Substitutions in a nanobody designed against a SiaC family protein

The target was a SiaC family regulatory phosphoprotein domain-containing protein from the Bacteroidota/Chlorobiota group.

Target sequence, possibly a single domain: MEVIKIIGTDDTPSVTLDAQNEIFEISGRSLPEDVAAFYEPILDWLDRYAEEPNEKTVFNFKLVYFNTASSKLILDILLKLEEMHEDDKEILIRWHFPEDDEDMEEAGEEYADIVEVPFEQVSYSLD

Starting nanobody, numbered sequentially rather than by an antibody scheme: DVQLVESGGGLVQPGGSLRLSCAASESIAGVRGMAWYRQGPGEQRELVAVIATEDLIYYADSVKGRFTISRDNAKNMVYLLMSNLRPEDTAVYYCNRRGGGPWGQGTQVTVSS

Co-folded model of the target and the binder:
């Protein structure tokens, strides 16, 4: 399985998808100019990963901001992971949020309410 | 618990269209995600589409571009507009809230080949 490593910018998140080393992370800010083009390789990677996923996948979101267009692609990612969970693979979504960021905490709660995959919210300190 | 009644199914030729309706017994305005599922002969129930808001919608790859989910919170209704139907779309279709709840009877869609 190939490795995705995308270095983030002020407007696009960092992404690491590495099945062998068990690293699945999207972090930073997500407001790409072409959201579909940015996320397409990630969604394509997940489609291939789903053919023979690891027995356990912990997928980490550590976003500090995302726009409405990105919210749709994040849901697509979450529901692809839900499909693997329905196929008896262990999946855990870990949603990280700064402890004083009520908007990011609420966003995680909203996704947790609409997906049917284990979903854990984890606060962190910016210091 | 909210009861859900599906309707609008039927027999249709390949390439045809159907509009499924889901009537809820109580308000769905506070329900973040509503969904349509389907179960084909001998298959497990699978997710077809999810709607949280008009801007937050998911479609399974098998139906993307052909099906449209919508909701009308004022009428407590969820809809599935199905276009360009194929024999493999033959299934019993169910609606439900995400996160669980009792299943309704479903509505049969049959696409003759």
């Amino acid at each position: 399985m190939e490795v995705i490593k995308i270095i983030g910018t002020d407007d696009t998140p960092s992404v690491t998808l590495d099945a062998q080393n068990e690293i699945f992370e999207i972090s930073g800010r997500s407001l790409p100019e072409d959201v579909a083009a940015f996320y397409e390789p990630i969604l394509d990677w997940l489609d291939r990963y789903a053919e023979e996923p690891n027995e356990k996948t912990v997928f980490n979101f550590k976003l500090v901001y995302f726009n409405t267009a990105s919210s749709k692609l994040i849901l697509d990612i979450l529901l692809k992971l839900e499909e693997m969970h329905e196929d008896d693979k262990e999946i855990l979504i870990r949603w990280h949020f700064p402890e004083d960021d009520e908007d990011m905490e609420e966003a995680g709660e909203e996704y947790a309410d609409i997906v049917e995959v284990p979903f854990e919210q984890v606060s962190y300190s910016l210091d | 618990d909210v009861q859900l009644v599906e309707s609008g199914g039927g027999l249709v030729q390949p390439g045809g269209s159907l509009r499924l309706s889901c009537a809820a017994s109580e308000s769905i305005a506070g329900v973040r995600g509503m969904a349509w599922y389907r179960q084909g002969p001998g298959e497990q129930r699978e997710l077809v589409a999810v709607i949280a808001t008009e801007d937050l919608i998911y479609y399974a790859d098998s139906v993307k571009g052909r099906f449209t989910i919508s909701r009308d919170n004022a009428k407590n209704m969820v809809y599935l507009l199905m276009s360009n139907l194929r024999p493999e779309d033959t299934a019993v279709y169910y609606c439900n809230r995400r996160g669980g709840g009792p299943w309704g009877q479903g509505t049969q869609v049959t696409v003759s080949s």

All structures were computer models, and all effects on binding were predicted from them rather than measured.

The first variant, G99R in the binder's CDR3, was classified as affinity-enhancing by prediction. G99 had made a hydrogen bond from its backbone to target E116. Arginine kept that bond, packed against target D113 and added a hydrogen bond to the backbone of target V115. The gain probably came from placing a side chain on surface that glycine had left unused. G99R was carried forward in the running best.

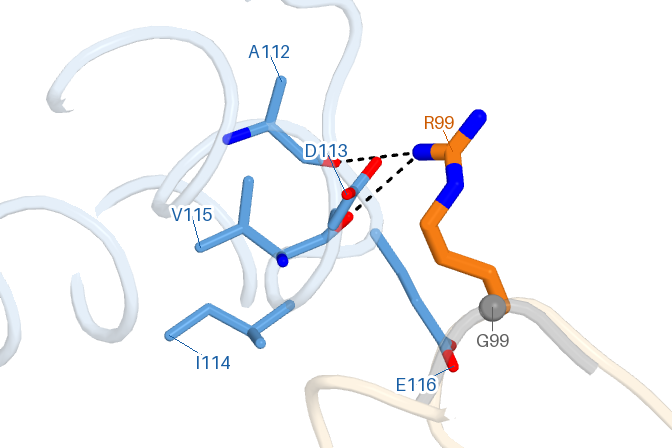
G99R near target residues A112 to E116, with the old residue in gray, the new one in orange and the target in blue. Throughout, dashed lines are the polar contacts of just the one model drawn; some don't hold up in repeat predictions, and the text doesn't count them.

R98Y, also in CDR3, gave a far worse predicted binder. R98 had formed a salt bridge with target E82, donated a hydrogen bond to the backbone of target I114, and lain against I114 and E116. The tyrosine variant could not be placed reliably on the target. A neutral ring cannot form a salt bridge, which may explain the loss.

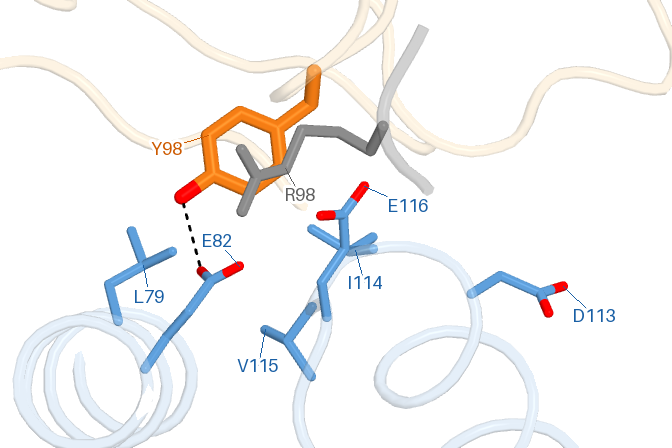
R98Y with target L79, E82, I114 and E116.

With R98H, predicted affinity was greatly diminished versus the running best. No dependable model of the complex emerged. Histidine is shorter than arginine and mostly uncharged at neutral pH, so it presumably could not engage both target E82 and the I114 backbone. R98 stayed.

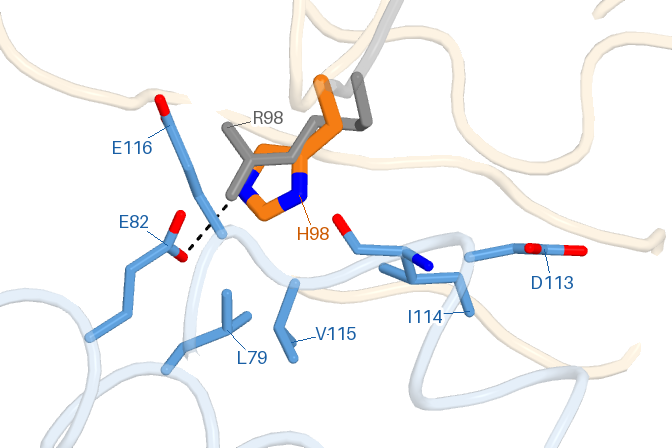
R98H with target L79, E82, I114 and E116.

The CDR3 substitution G100A was classed as affinity-reducing in the prediction. Both glycine and alanine only grazed target E116, but neighbouring binder R99 lost its packing against target D113. The added methyl group may have restricted the loop's backbone, since glycine allows conformations that other residues disfavor. G100 was retained.

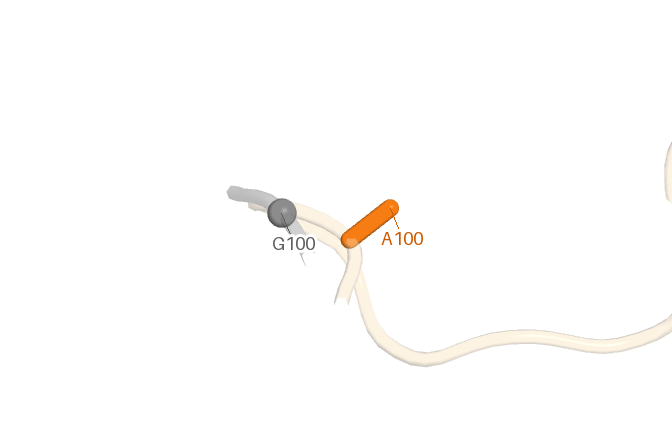
G100A, with no target residue near enough to be drawn.

L56F, in CDR2, made a much poorer binder as modelled. Leucine had rested against S71, L75 and Y111 on the target's helices, whereas the phenylalanine variant had no trustworthy binding arrangement. Both side chains are hydrophobic, so the larger, flatter shape of the ring was the likelier problem.

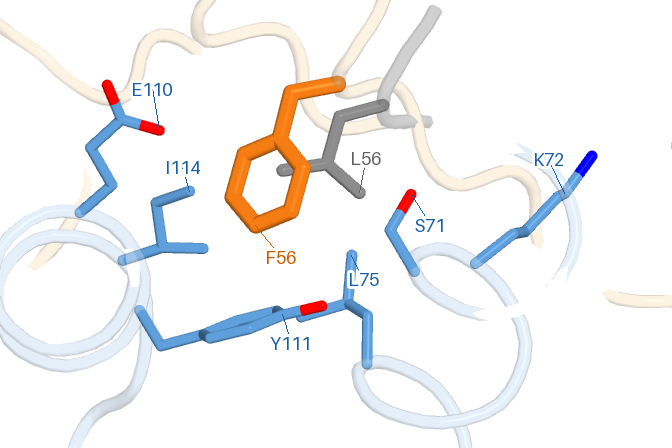
L56F with target S71, L75, Y111 and I114.

After R32W in CDR1, expected affinity fell below that of the running best. R32 had packed against target E110 and D113 and formed salt bridges with both. Tryptophan lay against target E110 and I114 without either bridge, and binder L56 lost contact with target Y111. Aromatic packing apparently did not make up for a positive charge beside this acidic patch, and R32 was kept.

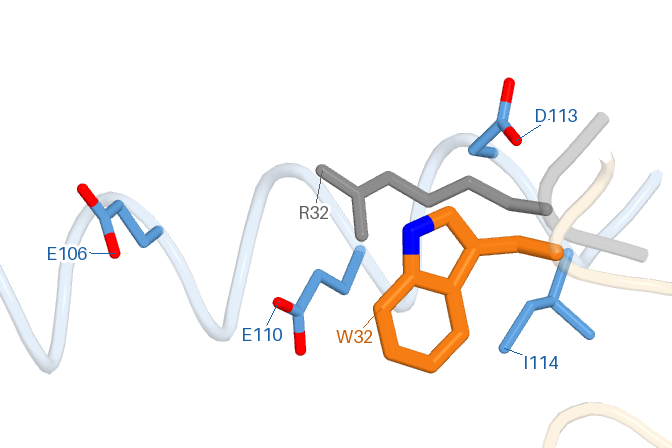
R32W with target E106, E110, D113 and I114.

For variant L56R, the predicted classification was strongly affinity-reducing. Leucine's packing against target S71, L75 and Y111 gave way to a complex too uncertain to interpret. Although the target has many acidic residues, this spot is largely nonpolar, and burying a long, charged side chain there would probably be costly.

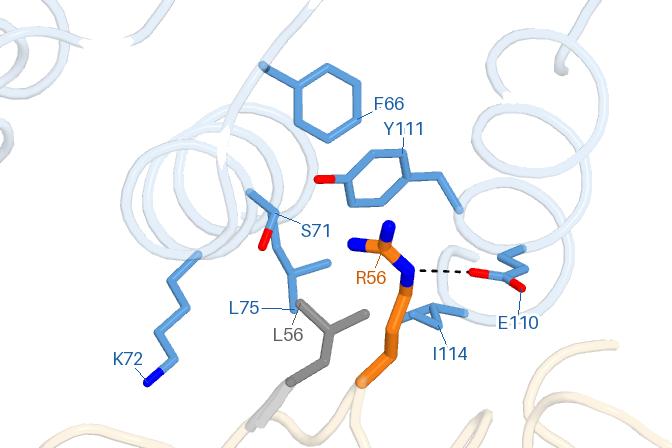
L56R with target F66, S71, K72, L75 and Y111.

Y58W, in CDR2, yielded a better predicted binder. Tryptophan packed against the same helical target residues as tyrosine had: L75, D76 and L79. Elsewhere, binder R32 lost its salt bridge to target E110, and binder L56 its contact with target Y111. The contacts alone therefore did not explain the gain, though the larger ring may have covered the target's leucines more fully. Y58W joined G99R in the running best.

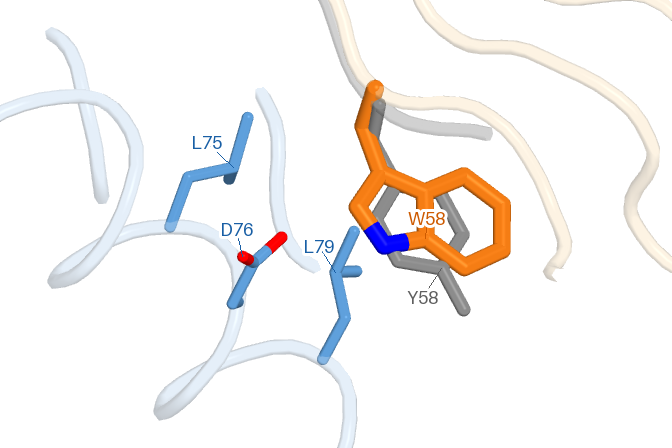
Y58W with target L75, D76 and L79.

With R99H, computed affinity improved over the running best. Histidine preserved arginine's packing against target D113, its hydrogen bond to the V115 backbone and the bond from its own backbone to E116. It added a hydrogen bond to the backbone of target A112 and packing against E116. A compact polar ring seemed to fit this junction of helix and loop better than a long cation, despite the nearby acids. The running best now carried W58 and H99.

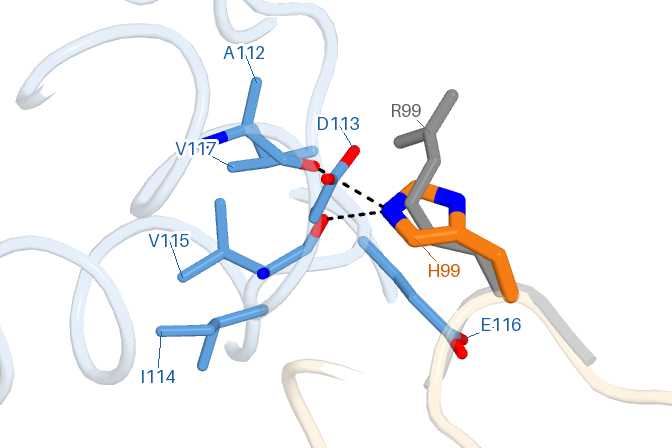
R99H with target residues A112 to V117.

Prediction placed R98A in the strongly affinity-reducing class. In the running best, R98 made salt bridges with target E82 and E116, bonded to the I114 backbone and packed against I114 and E116. The alanine variant found no convincing position on the target. Since a small residue also fared badly, the earlier losses here probably reflected the missing arginine more than crowding by a ring.

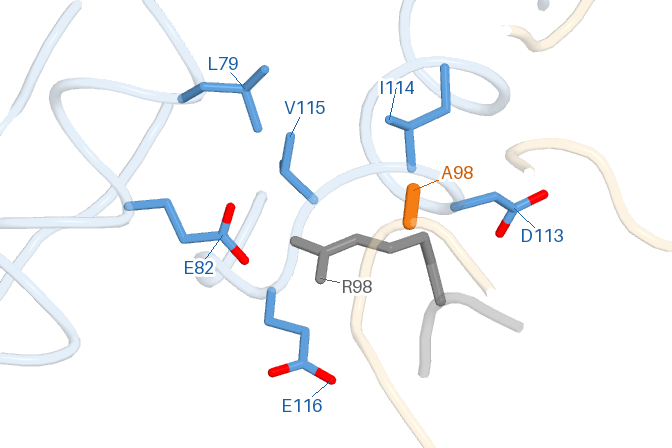
R98A with target L79, E82, I114 and E116.

L56W produced a far worse binder by prediction. Leucine at this stage touched target S71 and L75. Tryptophan bonded to the S71 backbone and packed against target K72, L75, E110, Y111 and I114. Binder R32 regained its salt bridge to target E110 but lost a hydrogen bond to the E109 backbone. These contacts did not account for so large a loss. The bulky ring may have strained the fit even as it touched more of the target, and L56 remained.

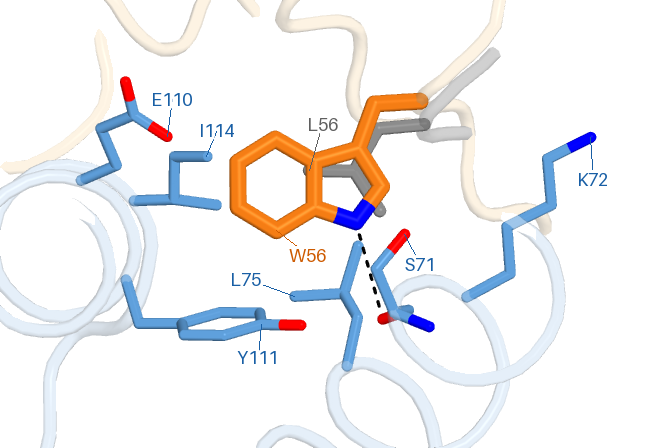
L56W with target S71, K72, L75, E110, Y111 and I114.

With A52Y in CDR2, modelled affinity dropped far below that of the running best. Alanine had sat against target I114, and the tyrosine variant gave no reliable complex. A space suited to a methyl group probably could not admit a phenol ring.

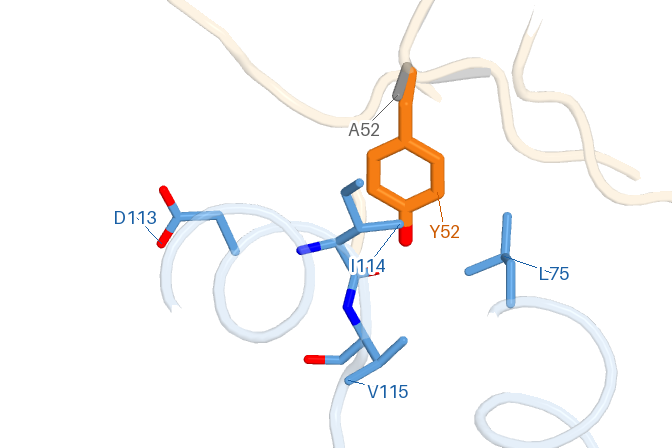
A52Y, superimposed on the earlier design's pose, with target L75, D113, I114 and V115.

The CDR1 variant G33R was predicted to be strongly affinity-reducing. Glycine had made only glancing contact with target I114, yet with arginine the binding geometry became uncertain. The value of glycine here may have lain in leaving room for the target or for neighbouring binder side chains.

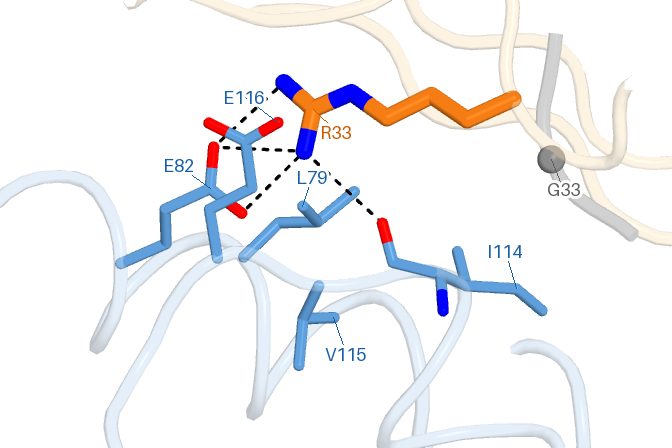
G33R with target L79, E82, I114 and E116.

L56D gave a much weaker predicted binder. No credible arrangement replaced the one in which leucine met target S71 and L75. Aspartate offers little nonpolar surface and is costly to remove from water, so it was probably a poor partner for L75.

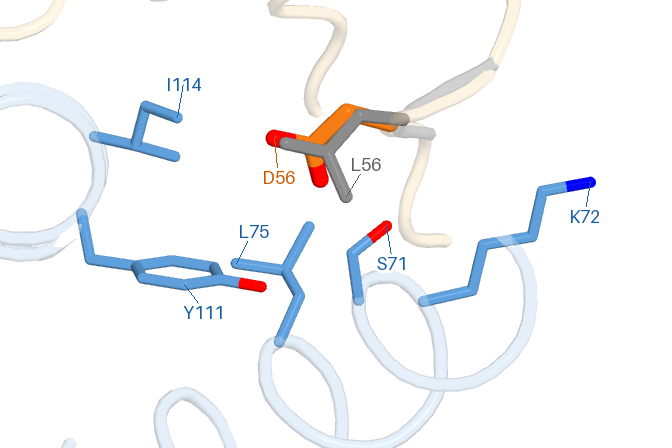
L56D, overlaid on the earlier design's pose, with target S71, K72, L75, Y111 and I114.

After W58N, expected affinity was sharply diminished versus the running best. Tryptophan had covered target L75, D76 and L79, while the asparagine variant could not be positioned with confidence. A small polar amide presumably could not replace a broad ring over these leucines.

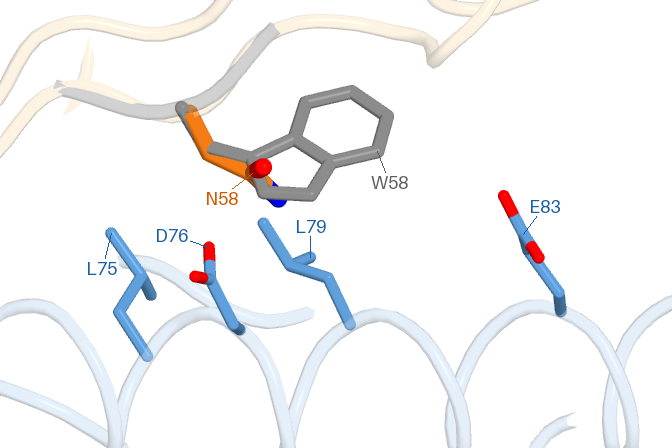
W58N, laid onto the earlier design's pose, with target L75, D76, L79 and E83.

The computed classification of L56I was strongly affinity-reducing. Isoleucine only brushed target S71 and L75, against which leucine had packed, and binder R32 lost its hydrogen bond to the target E109 backbone. Isoleucine matches leucine in size and is similarly hydrophobic, but branches closer to the backbone. The position thus appeared to select for leucine's particular shape.

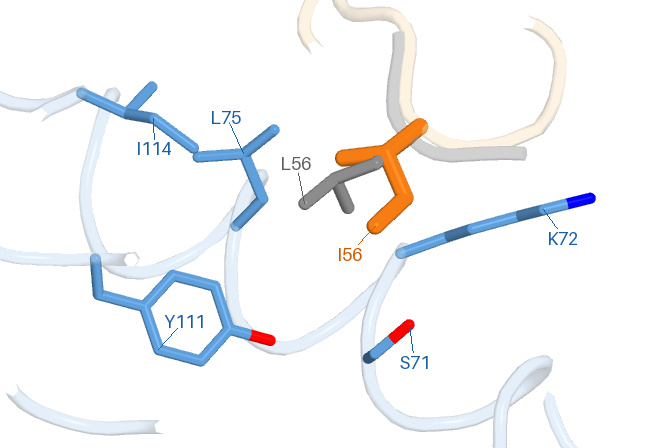
L56I with target S71, K72, L75, Y111 and I114.

R98F resulted in a far poorer binder as modelled. The complex was too uncertain for new contacts to be assigned. Phenylalanine could supply neither the salt bridges to target E82 and E116 nor the side-chain hydrogen bond to the I114 backbone, consistent with a need for arginine's charged, bond-donating tip.

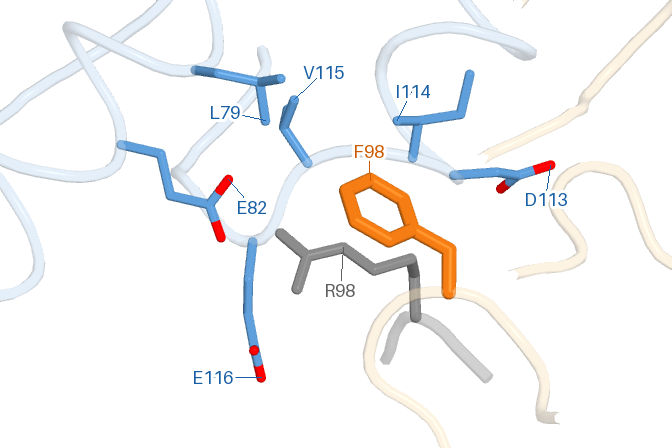
R98F with target L79, E82, I114 and E116.

With the reversion W58Y, predicted affinity was diminished versus the running best. Tyrosine now packed only against target L79, whereas tryptophan had also reached L75 and D76. Binder framework residue D61 also came close to the like-charged target D47. The result agreed with the earlier comparison of these rings, again suggesting a benefit from broader coverage, and W58 was kept.

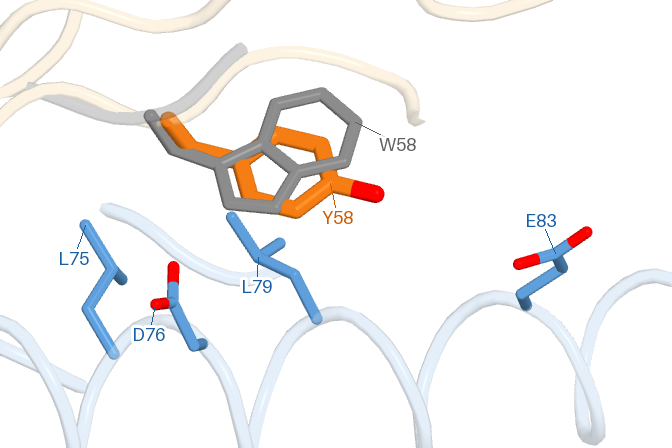
W58Y with target L75, D76, L79 and E83.

Variant H99P was classified as strongly affinity-reducing by prediction. Proline still lay against target D113 and E116, but lost the hydrogen bonds to the A112 and V115 backbones and the bond from its own backbone to E116. Binder G100 gained a backbone hydrogen bond to E116, which evidently did not compensate. Proline has no hydrogen-bond donor and constrains the backbone, and either property may have contributed.

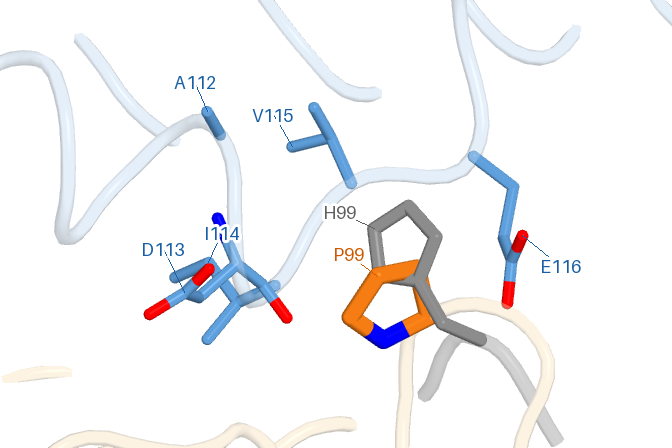
H99P with target residues A112 to E116.

The best design overall carried Y58W and G99H, the latter reached by way of arginine. It was predicted to bind far better than the starting nanobody, and its interface was modelled with confidence.

Final nanobody sequence: DVQLVESGGGLVQPGGSLRLSCAASESIAGVRGMAWYRQGPGEQRELVAVIATEDLIWYADSVKGRFTISRDNAKNMVYLLMSNLRPEDTAVYYCNRRHGGPWGQGTQVTVSS

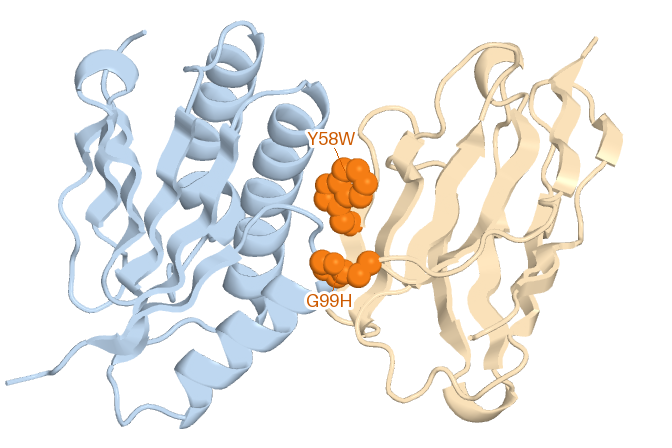
The final complex, with the target in pale blue, the binder in pale orange and the side chains that differ from the start as orange spheres.

The predictions favored a binder that combined polar contacts to the target's acidic residues and exposed backbone with well-fitted packing along the helix bearing L75 and L79. On the polar side, they favored arginine at binder position 98, to reach target E82, E116 and the I114 backbone, and arginine over tryptophan at position 32, beside target E110 and D113. Binder position 99 did best with a side chain able to hydrogen-bond to the target backbone, histidine ahead of arginine. On the nonpolar side, binder position 58 favored a broad aromatic ring over target L75 and L79, tryptophan ahead of tyrosine, and position 56 favored leucine against target S71 and L75 over every alternative tried.

The predictions disfavored removing the arginine at binder position 98, placing proline at 99 or a small polar residue at 58, and altering the size, charge or branching at 56. They also disfavored the enlargements tried at binder G33, A52 and G100, where small residues appeared to suit the fit despite touching little of the target.